# Antibody mutations against ThiS

The target is the sulfur carrier protein ThiS from Eggerthella.

Target sequence: MAKVNGVERPDADGGTLAELLALDGVDAARVACELNGLIVPRDAYAATVLRADDALEVVRFVGGG

Starting antibody Fv, numbered sequentially along each chain: VH: QVQLQESGPGLVKPSQTLSLTCSFSGFSLSSSSVVVGWIRQPSGKGLEWLAHILYNDKAAYNPSLKSRLTISKDTSKNQVSLKITSVTAADTAVYFCARKGKGLIGFADWGQGTLVTVSS VL: DIQMTQSTSSLSASVGDRVTITCRASQDVDIFLSWYQQKPGKAVKLLIYYADTLYSGVPSRFSGSGSGTDYTLTISSLQQEDFATYFCLQIIYPPLTFGQGTKLEIK

This is the structural model for those sequences.
């Protein structure tokens, strides 16, 4: 199973990173993603497919006022 | 507290395989958030990222060296290893292992480095 | 590959000086730039991440700035212990690439 921020996410397997963020209601412009230790640029979210055993870290940037 | 220590052969002859071991404490490679990598620095020169590995054995390699590099781990021993085949004088460097920090901040925890000299 | 250029390889300054070290990326690295301090025989230290965020335990005289391709590390009042080599790292586009370093020598 893929892990997202250390939590097993079988619903992420075989989908794209863009689809995962949309499923979780996450604004892609406000996050950074690291897949297996490498940052995924935002323009690659739609083309990046998540596999079983992938480790994804999603970091949310909080904007100032 | 997080500690990393490199060990290596000191001296390697050209064309041989260089083997390095990173031994660490204060964290485990069984966690999906942990990334350990290798970086080297030739004398008087800049730093060069070589490879990294995660708990799931997924690895990434610098493409310029990819055909000669193998990174591996032994989770039970808290060790990560790097092999570089067919070494030349250009592989003479100080070799560091380092752990990436959480939150995509880069390499937060480094060992002190070990010098490897490739010489006849 | 992204090239990280530190235009100054060596820099001399006195204790108390304000020192600025620059790093230019060959393309936009979107603030995923870190600054490091290296002293001979010691573990490398992370100083700044996200271009401007001070890492835990780093003295407040260190600061970072920049966006896009142009980034700066500043030491506001140089101390004796700041003699070291400083380098930047971009982490957004593999292979991860470092600047060649700027050696800071204290007069």
């Amino acid at each position: 199973m893929a892990k997202v921020n250390g939590v097993e996410r079988p619903d992420a397997d075989g989908g794209t990173l863009a689809e995962l963020l949309a499923l979780d209601g996450v604004d892609a412009a406000r996050v950074a993603c690291e897949l297996n230790g490498l940052i995924v640029p935002r323009d690659a979210y739609a083309a990046t497919v998540l596999r079983a055993d992938d480790a994804l870290e999603v970091v949310r940037f909080v904007g100032g006022g | 507290q997080v500690q990393l220590q490199e060990s290596g052969p000191g001296l390697v002859k050209p064309s041989q395989t260089l083997s390095l071991t990173c031994s660490f404490s204060g964290f485990s490679l069984s966690s999906s958030s942990v990334v350990v990598g290798w970086i080297r620095q030739p004398s008087g020169k800049g730093l060069e990222w070589l490879a990294h590995i995660l708990y799931n054995d997924k690895a990434a390699y610098n493409p310029s060296l990819k055909s000669r590099l193998t990174i591996s781990k032994d989770t039970s021993k808290n060790q990560v290893s790097l092999k570089i085949t067919s070494v030349t004088a250009a592989d003479t460097a100080v070799y560091f292992c380092a752990r990436k920090g959480k939150g995509l901040i880069g390499f937060a925890d480094w060992g002190q480095g070990t010098l490897v000299t490739v010489s006849s | 590959d992204i090239q990280m250029t530190q235009s100054t390889s060596s820099l001399s300054a006195s204790v108390g000086d304000r020192v600025t070290i620059t790093c230019r990326a060959s393309q936009d690295v979107d603030i995923f730039l870190s600054w490091y301090q290296q002293k001979p025989g010691k573990a490398v230290k992370l100083l700044i991440y996200y271009a401007d965020t001070l890492y835990s335990g780093v003295p407040s005289r260190f600061s970072g700035s920049g966006s896009g391709t142009d980034y700066t590390l500043t030491i506001s009042s140089l101390q004796q212990e700041d003699f070291a080599t400083y380098f930047c790292l971009q982490i957004i586009y593999p292979p991860l690439t470092f600047g060649q370093g700027t050696k800071l020598e204290i007069k």

All structures and outcomes here are computed predictions, and none has been tested in the laboratory.

1. What happens when the starting design, our initial template, receives heavy-chain Tyr55→Lys in CDR-H2? Result: The calculation strongly disfavors it. The tyrosine only grazes target Lys3, Asp53, Asp54 and Ala55, and the mutant cannot be placed reliably on the target. Such faint contacts do not explain so large a loss.

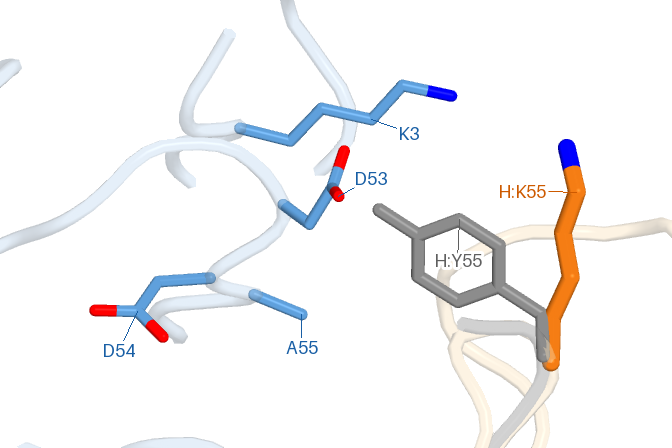
Heavy-chain Tyr55→Lys, with the old side chain gray, the new one orange, and target Lys3, Asp53, Asp54 and Ala55 blue. In every panel, a dashed line is a polar contact in that particular model; the discussion ignores those that don't recur across predictions.

2. What about heavy-chain Ser32→Asp, Tyr55→Trp and Leu104→Phe, spanning that chain's CDRs? Result: The combination is disfavored and dropped. Asp32 turns a contact with target Lys3 into a salt bridge, and Trp55 rests against target Ala55. Phe104 covers the same target residues as the leucine: Ala32, Cys33, Glu34, Ile39 and Val59. These contacts look reasonable and reveal no culprit.

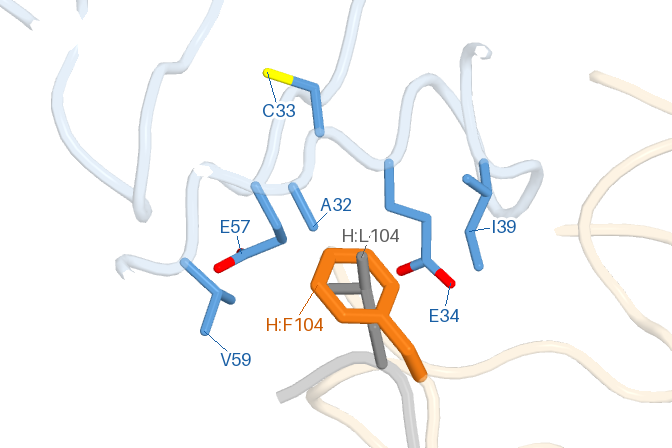
Heavy-chain Leu104→Phe with target Ala32, Cys33, Glu34, Ile39 and Val59.

3. How do heavy-chain Leu54→Asn and Asn56→Lys fare in CDR-H2? Result: The calculation is indifferent, so the template stays. Asn54 adds a backbone hydrogen bond to target Asn36, which the leucine simply touches. Lys56 trades a hydrogen bond to the target Asp53 backbone for salt bridges with Asp53 and Asp54. However, the antibody shifts and heavy-chain His52 loses its packing against target Gly37 and Leu38, perhaps canceling the gains.

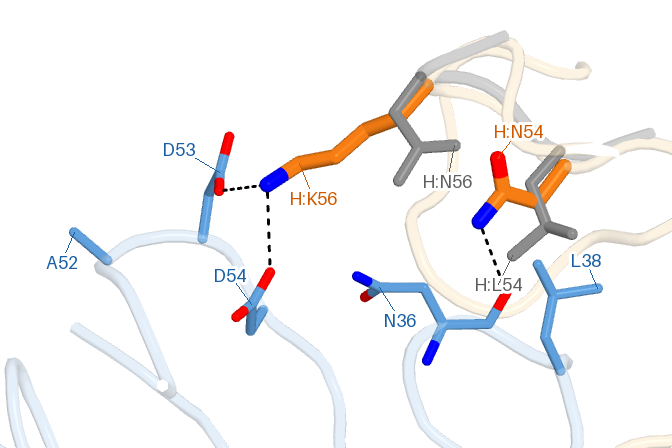
Heavy-chain Leu54→Asn and Asn56→Lys near target Asn36, Asp53 and Asp54, with the old binder overlaid on the new pose.

4. What does light-chain Leu96→Met do in CDR-L3? Result: It is disfavored and left behind. Neither side chain touches the target consistently, but light-chain Phe32, Ile91 and Ile92 all lose contact with target Ile39. Despite new contacts elsewhere, this suggests that Leu96 helps position the residues around that hydrophobic side chain.

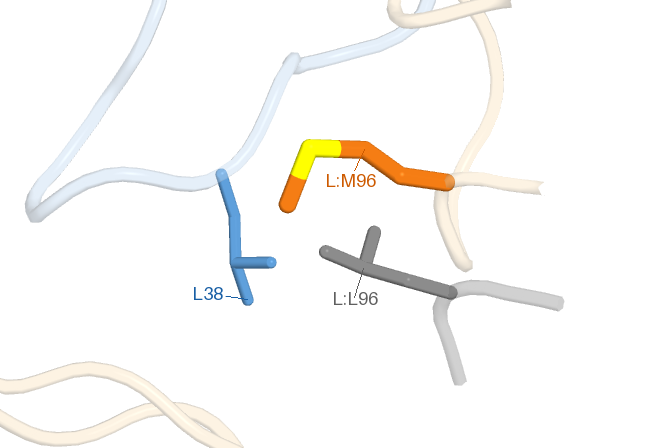
Light-chain Leu96→Met near target Leu38.

5. What follows from heavy-chain Lys58→Asn in CDR-H2 with light-chain Tyr50→Met in CDR-L2? Result: The pair is neutral in the calculation and is not kept. Asn58 gives up the salt bridge to target Asp54 but hydrogen-bonds to target Asn36 and the Asp53 backbone, possibly an even exchange. Met50, also hydrophobic, takes over the tyrosine's contact with target Phe61.

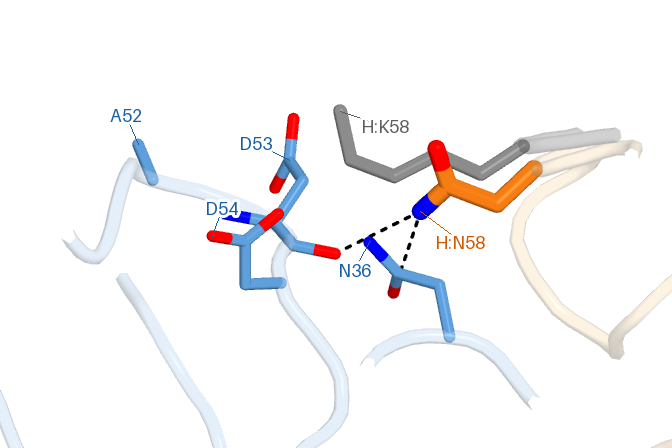
Heavy-chain Lys58→Asn with target Asn36, Asp53 and Asp54.

6. How does heavy-chain Ala60→Phe in CDR-H2 compare? Result: The calculation disfavors it, and alanine stays. The alanine sits against target Leu38, while the ring reaches both Leu38 and Asn36. The added contact does not explain the outcome, though this spot may have little room for bulk.

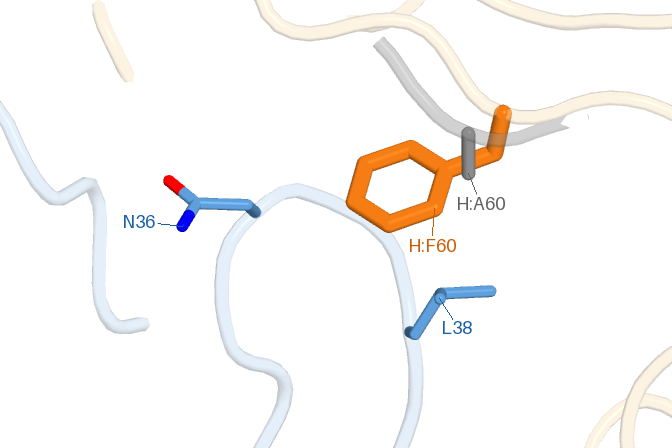
Heavy-chain Ala60→Phe with target Asn36 and Leu38.

7. What about heavy-chain Lys58→Arg in CDR-H2 with Leu104→Ser in CDR-H3? Result: This mutant is favored and becomes the template. Arg58 keeps the contact with target Asn36 and the salt bridge to Asp54. It adds a hydrogen bond to the target Ala52 backbone, although it also approaches the like-charged Arg51. Ser104 sheds most of the leucine's packing, retaining target Ile39, and hydrogen-bonds to target Glu34. A hydroxyl may suit that carboxylate better than a hydrocarbon does, but either mutation could account for the gain.

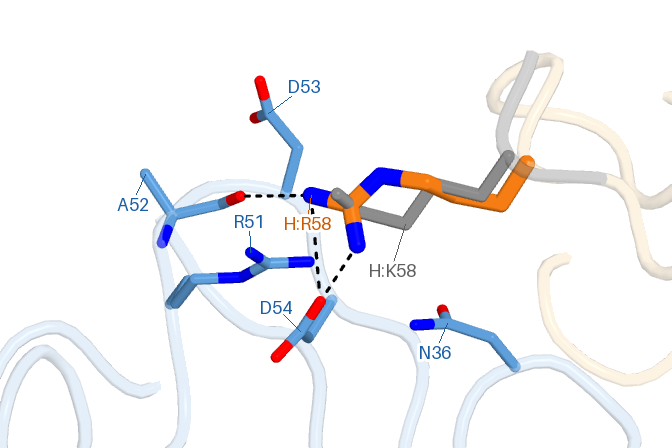
Heavy-chain Lys58→Arg with target Asn36, Arg51, Ala52 and Asp54.

8. What is the effect of light-chain Ile92→Gln in CDR-L3? Result: The calculation favors it, and it joins the template. The isoleucine now lies against target Pro41, whereas the glutamine only brushes target Ile39. Elsewhere, heavy-chain Tyr55 gains a hydrogen bond to the target Asp53 backbone. The local contacts offer no clear explanation, so the benefit may be indirect.

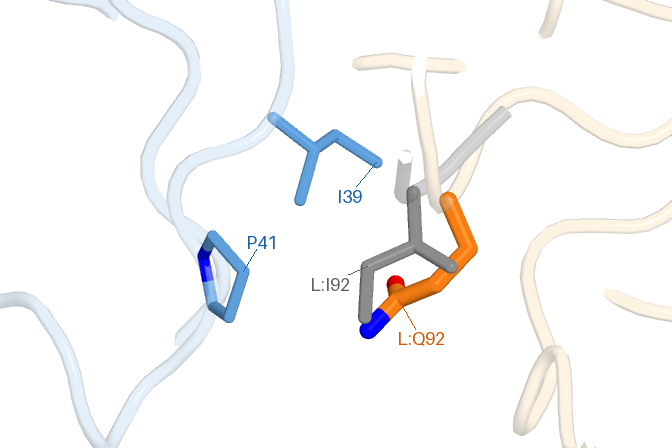
Light-chain Ile92→Gln with target Ile39 and Pro41.

9. What happens with heavy-chain Leu54→Ser in CDR-H2 and Ser104→Gly in CDR-H3? Result: They are neither favored nor disfavored, and the template stands. Ser54 retains only a trace of the contact with target Asn36. Gly104 loses the hydrogen bond to target Glu34 and scarcely reaches Ile39. New contacts, including heavy-chain Ser33 against target Glu57, may compensate. The serine's hydrogen bond appears dispensable here.

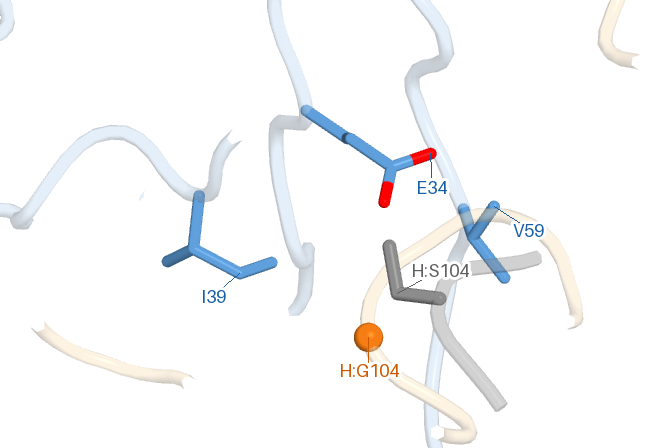
Heavy-chain Ser104→Gly with target Glu34, Ile39 and Val59.

10. How does this template respond to heavy-chain Tyr55→Lys with light-chain Ile91→Thr in CDR-L3? Result: The mutant is disfavored and discarded. Tyr55 lies against target Lys3 and hydrogen-bonds to the Asp53 backbone, while Lys55 loses both interactions and brings its positive charge near Lys3. The smaller, more polar Thr91 largely lets go of target Ile39. Charge repulsion, lost hydrophobic contact or both could be responsible.

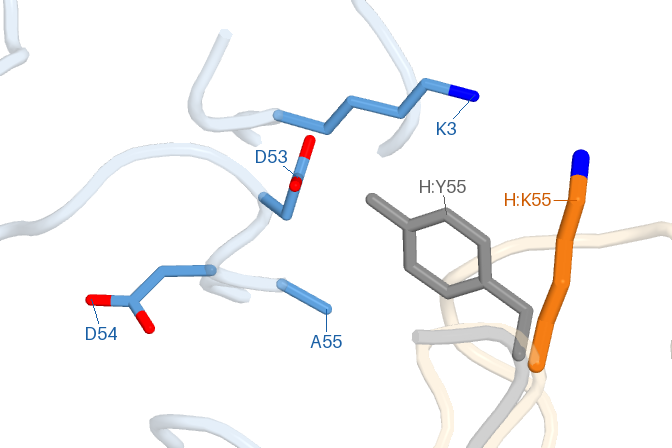
Heavy-chain Tyr55→Lys with target Lys3, Asp53, Asp54 and Ala55.

11. What does heavy-chain Lys100→Tyr do in CDR-H3? Result: The calculation disfavors the mutation, so lysine remains. Lys100 forms a salt bridge with target Glu34 and a hydrogen bond to the Gly37 backbone. Tyrosine merely leans against Glu34, suggesting that an uncharged ring is a poor substitute beside this acid.

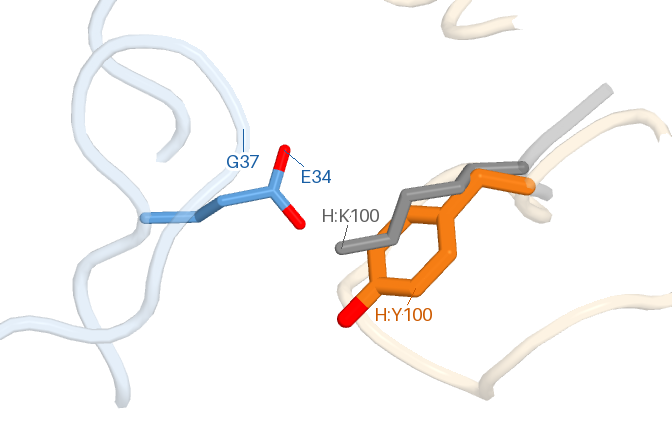
Heavy-chain Lys100→Tyr with target Glu34 and Gly37.

12. What comes of heavy-chain Ser33→Arg in CDR-H1, heavy-chain Leu54→Phe in CDR-H2 and light-chain Ile31→Gly in CDR-L1? Result: The set is favored and becomes the template. Ser33 hardly reaches target Glu57, but the long, positive Arg33 forms a salt bridge with it and contacts target Asn5 and Gly6. Phe54 extends the leucine's contact with target Asn36 across Gly37, Ala55 and Glu57. Gly31 gives up contact with target Phe61, and the antibody shifts. Charge pairing and broader coverage plausibly help, though the individual effects cannot be separated.

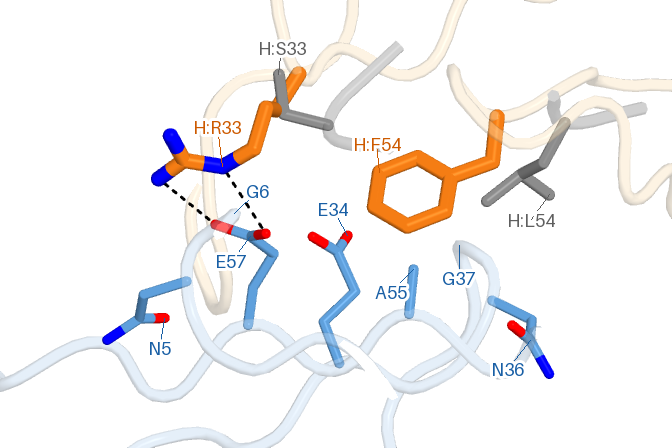
Heavy-chain Ser33→Arg and Leu54→Phe with target Asn5, Gly6, Asn36, Gly37, Ala55 and Glu57.

13. How does heavy-chain Asn56→Tyr fare in CDR-H2? Result: It is strongly disfavored and not retained. Asn56 hydrogen-bonds to target Asn36 and the Asp53 backbone while touching Ala55. Tyrosine keeps the Ala55 contact but bonds to target Lys3 instead. The compact amide seems to fit this polar site better than a bulky ring.

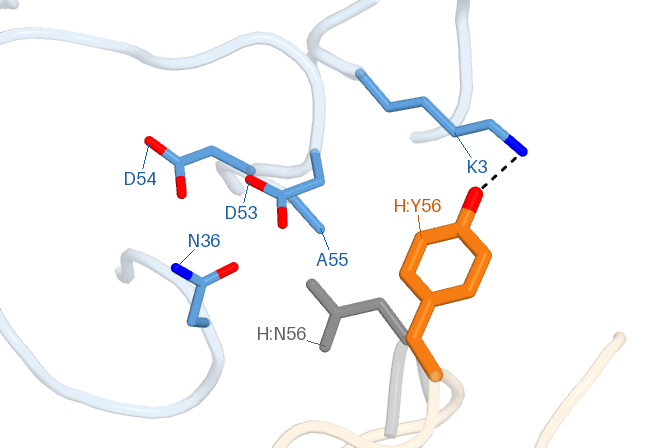
Heavy-chain Asn56→Tyr with target Lys3, Asn36, Asp53 and Ala55.

14. What about heavy-chain Arg33→Ser in CDR-H1 with Lys100→Asn and Gly103→Ser in CDR-H3? Result: The calculation strongly disfavors this mutant, leaving the template unchanged. Ser33 loses the salt bridge to target Glu57, and Asn100 loses the one to Glu34. Ser103 touches target Val59 but lacks the glycine's backbone hydrogen bond to Glu34. Stripping these acids of their partners is a likely cause, though no single mutation can be blamed.

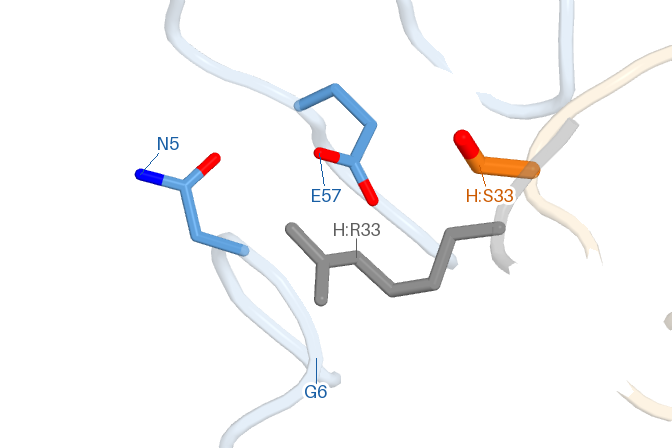
Heavy-chain Arg33→Ser with target Asn5, Gly6 and Glu57.

15. What does heavy-chain Tyr55→Lys do on the current template? Result: The calculation is neutral, and tyrosine stays. The ring rests against target Ala55, while lysine finds no lasting partner. This mutation was strongly disfavored in the starting design, so its cost appears to depend on the surrounding residues and pose.

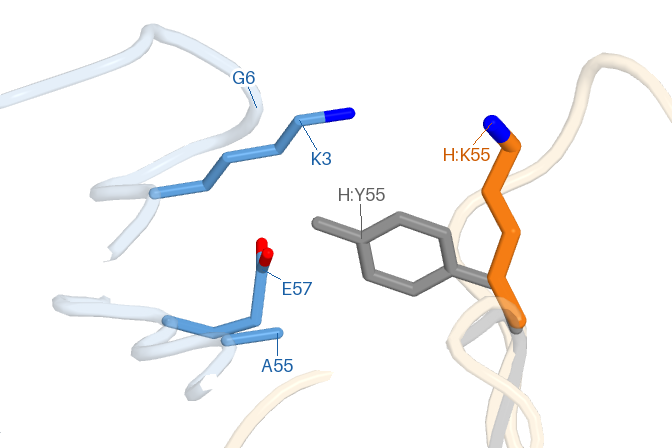
Heavy-chain Tyr55→Lys with target Lys3, Gly6, Ala55 and Glu57.

The best design overall is mutant 12, strongly favored over the start and with a confidently predicted interface. It carries heavy-chain Ser33→Arg, Leu54→Phe, Lys58→Arg and Leu104→Ser, plus light-chain Ile31→Gly and Ile92→Gln.

Final sequence: VH: QVQLQESGPGLVKPSQTLSLTCSFSGFSLSSSRVVVGWIRQPSGKGLEWLAHIFYNDRAAYNPSLKSRLTISKDTSKNQVSLKITSVTAADTAVYFCARKGKGSIGFADWGQGTLVTVSS VL: DIQMTQSTSSLSASVGDRVTITCRASQDVDGFLSWYQQKPGKAVKLLIYYADTLYSGVPSRFSGSGSGTDYTLTISSLQQEDFATYFCLQIQYPPLTFGQGTKLEIK

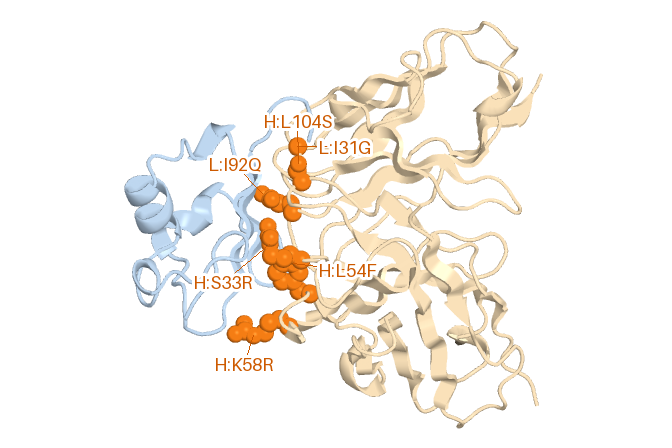
The final complex, with the target pale blue, the binder pale orange, and side chains that differ from the start as orange spheres.

Against ThiS, the predictions favor positive partners for the target's acids: heavy-chain Arg33 for Glu57, Lys100 for Glu34 and Arg58 for Asp54. Light-chain Asp30 likewise pairs with target Arg42, though it was never varied. Around target Asn36, the favored design uses a compact amide at heavy-chain 56 and an aromatic ring at 54. Hydrophobic light-chain Phe32, Tyr50, Ile91, Tyr93 and Pro94 together cover target Leu38, Ile39, Pro41 and Phe61. Heavy-chain 104 can be small, and light-chain 92 is favored as polar glutamine.

The predictions argue against large rings at heavy-chain 56 and 60, against removing the charge at heavy-chain 100, and against methionine at light-chain 96. Lysine at heavy-chain 55 is tolerated at best, and only in some settings.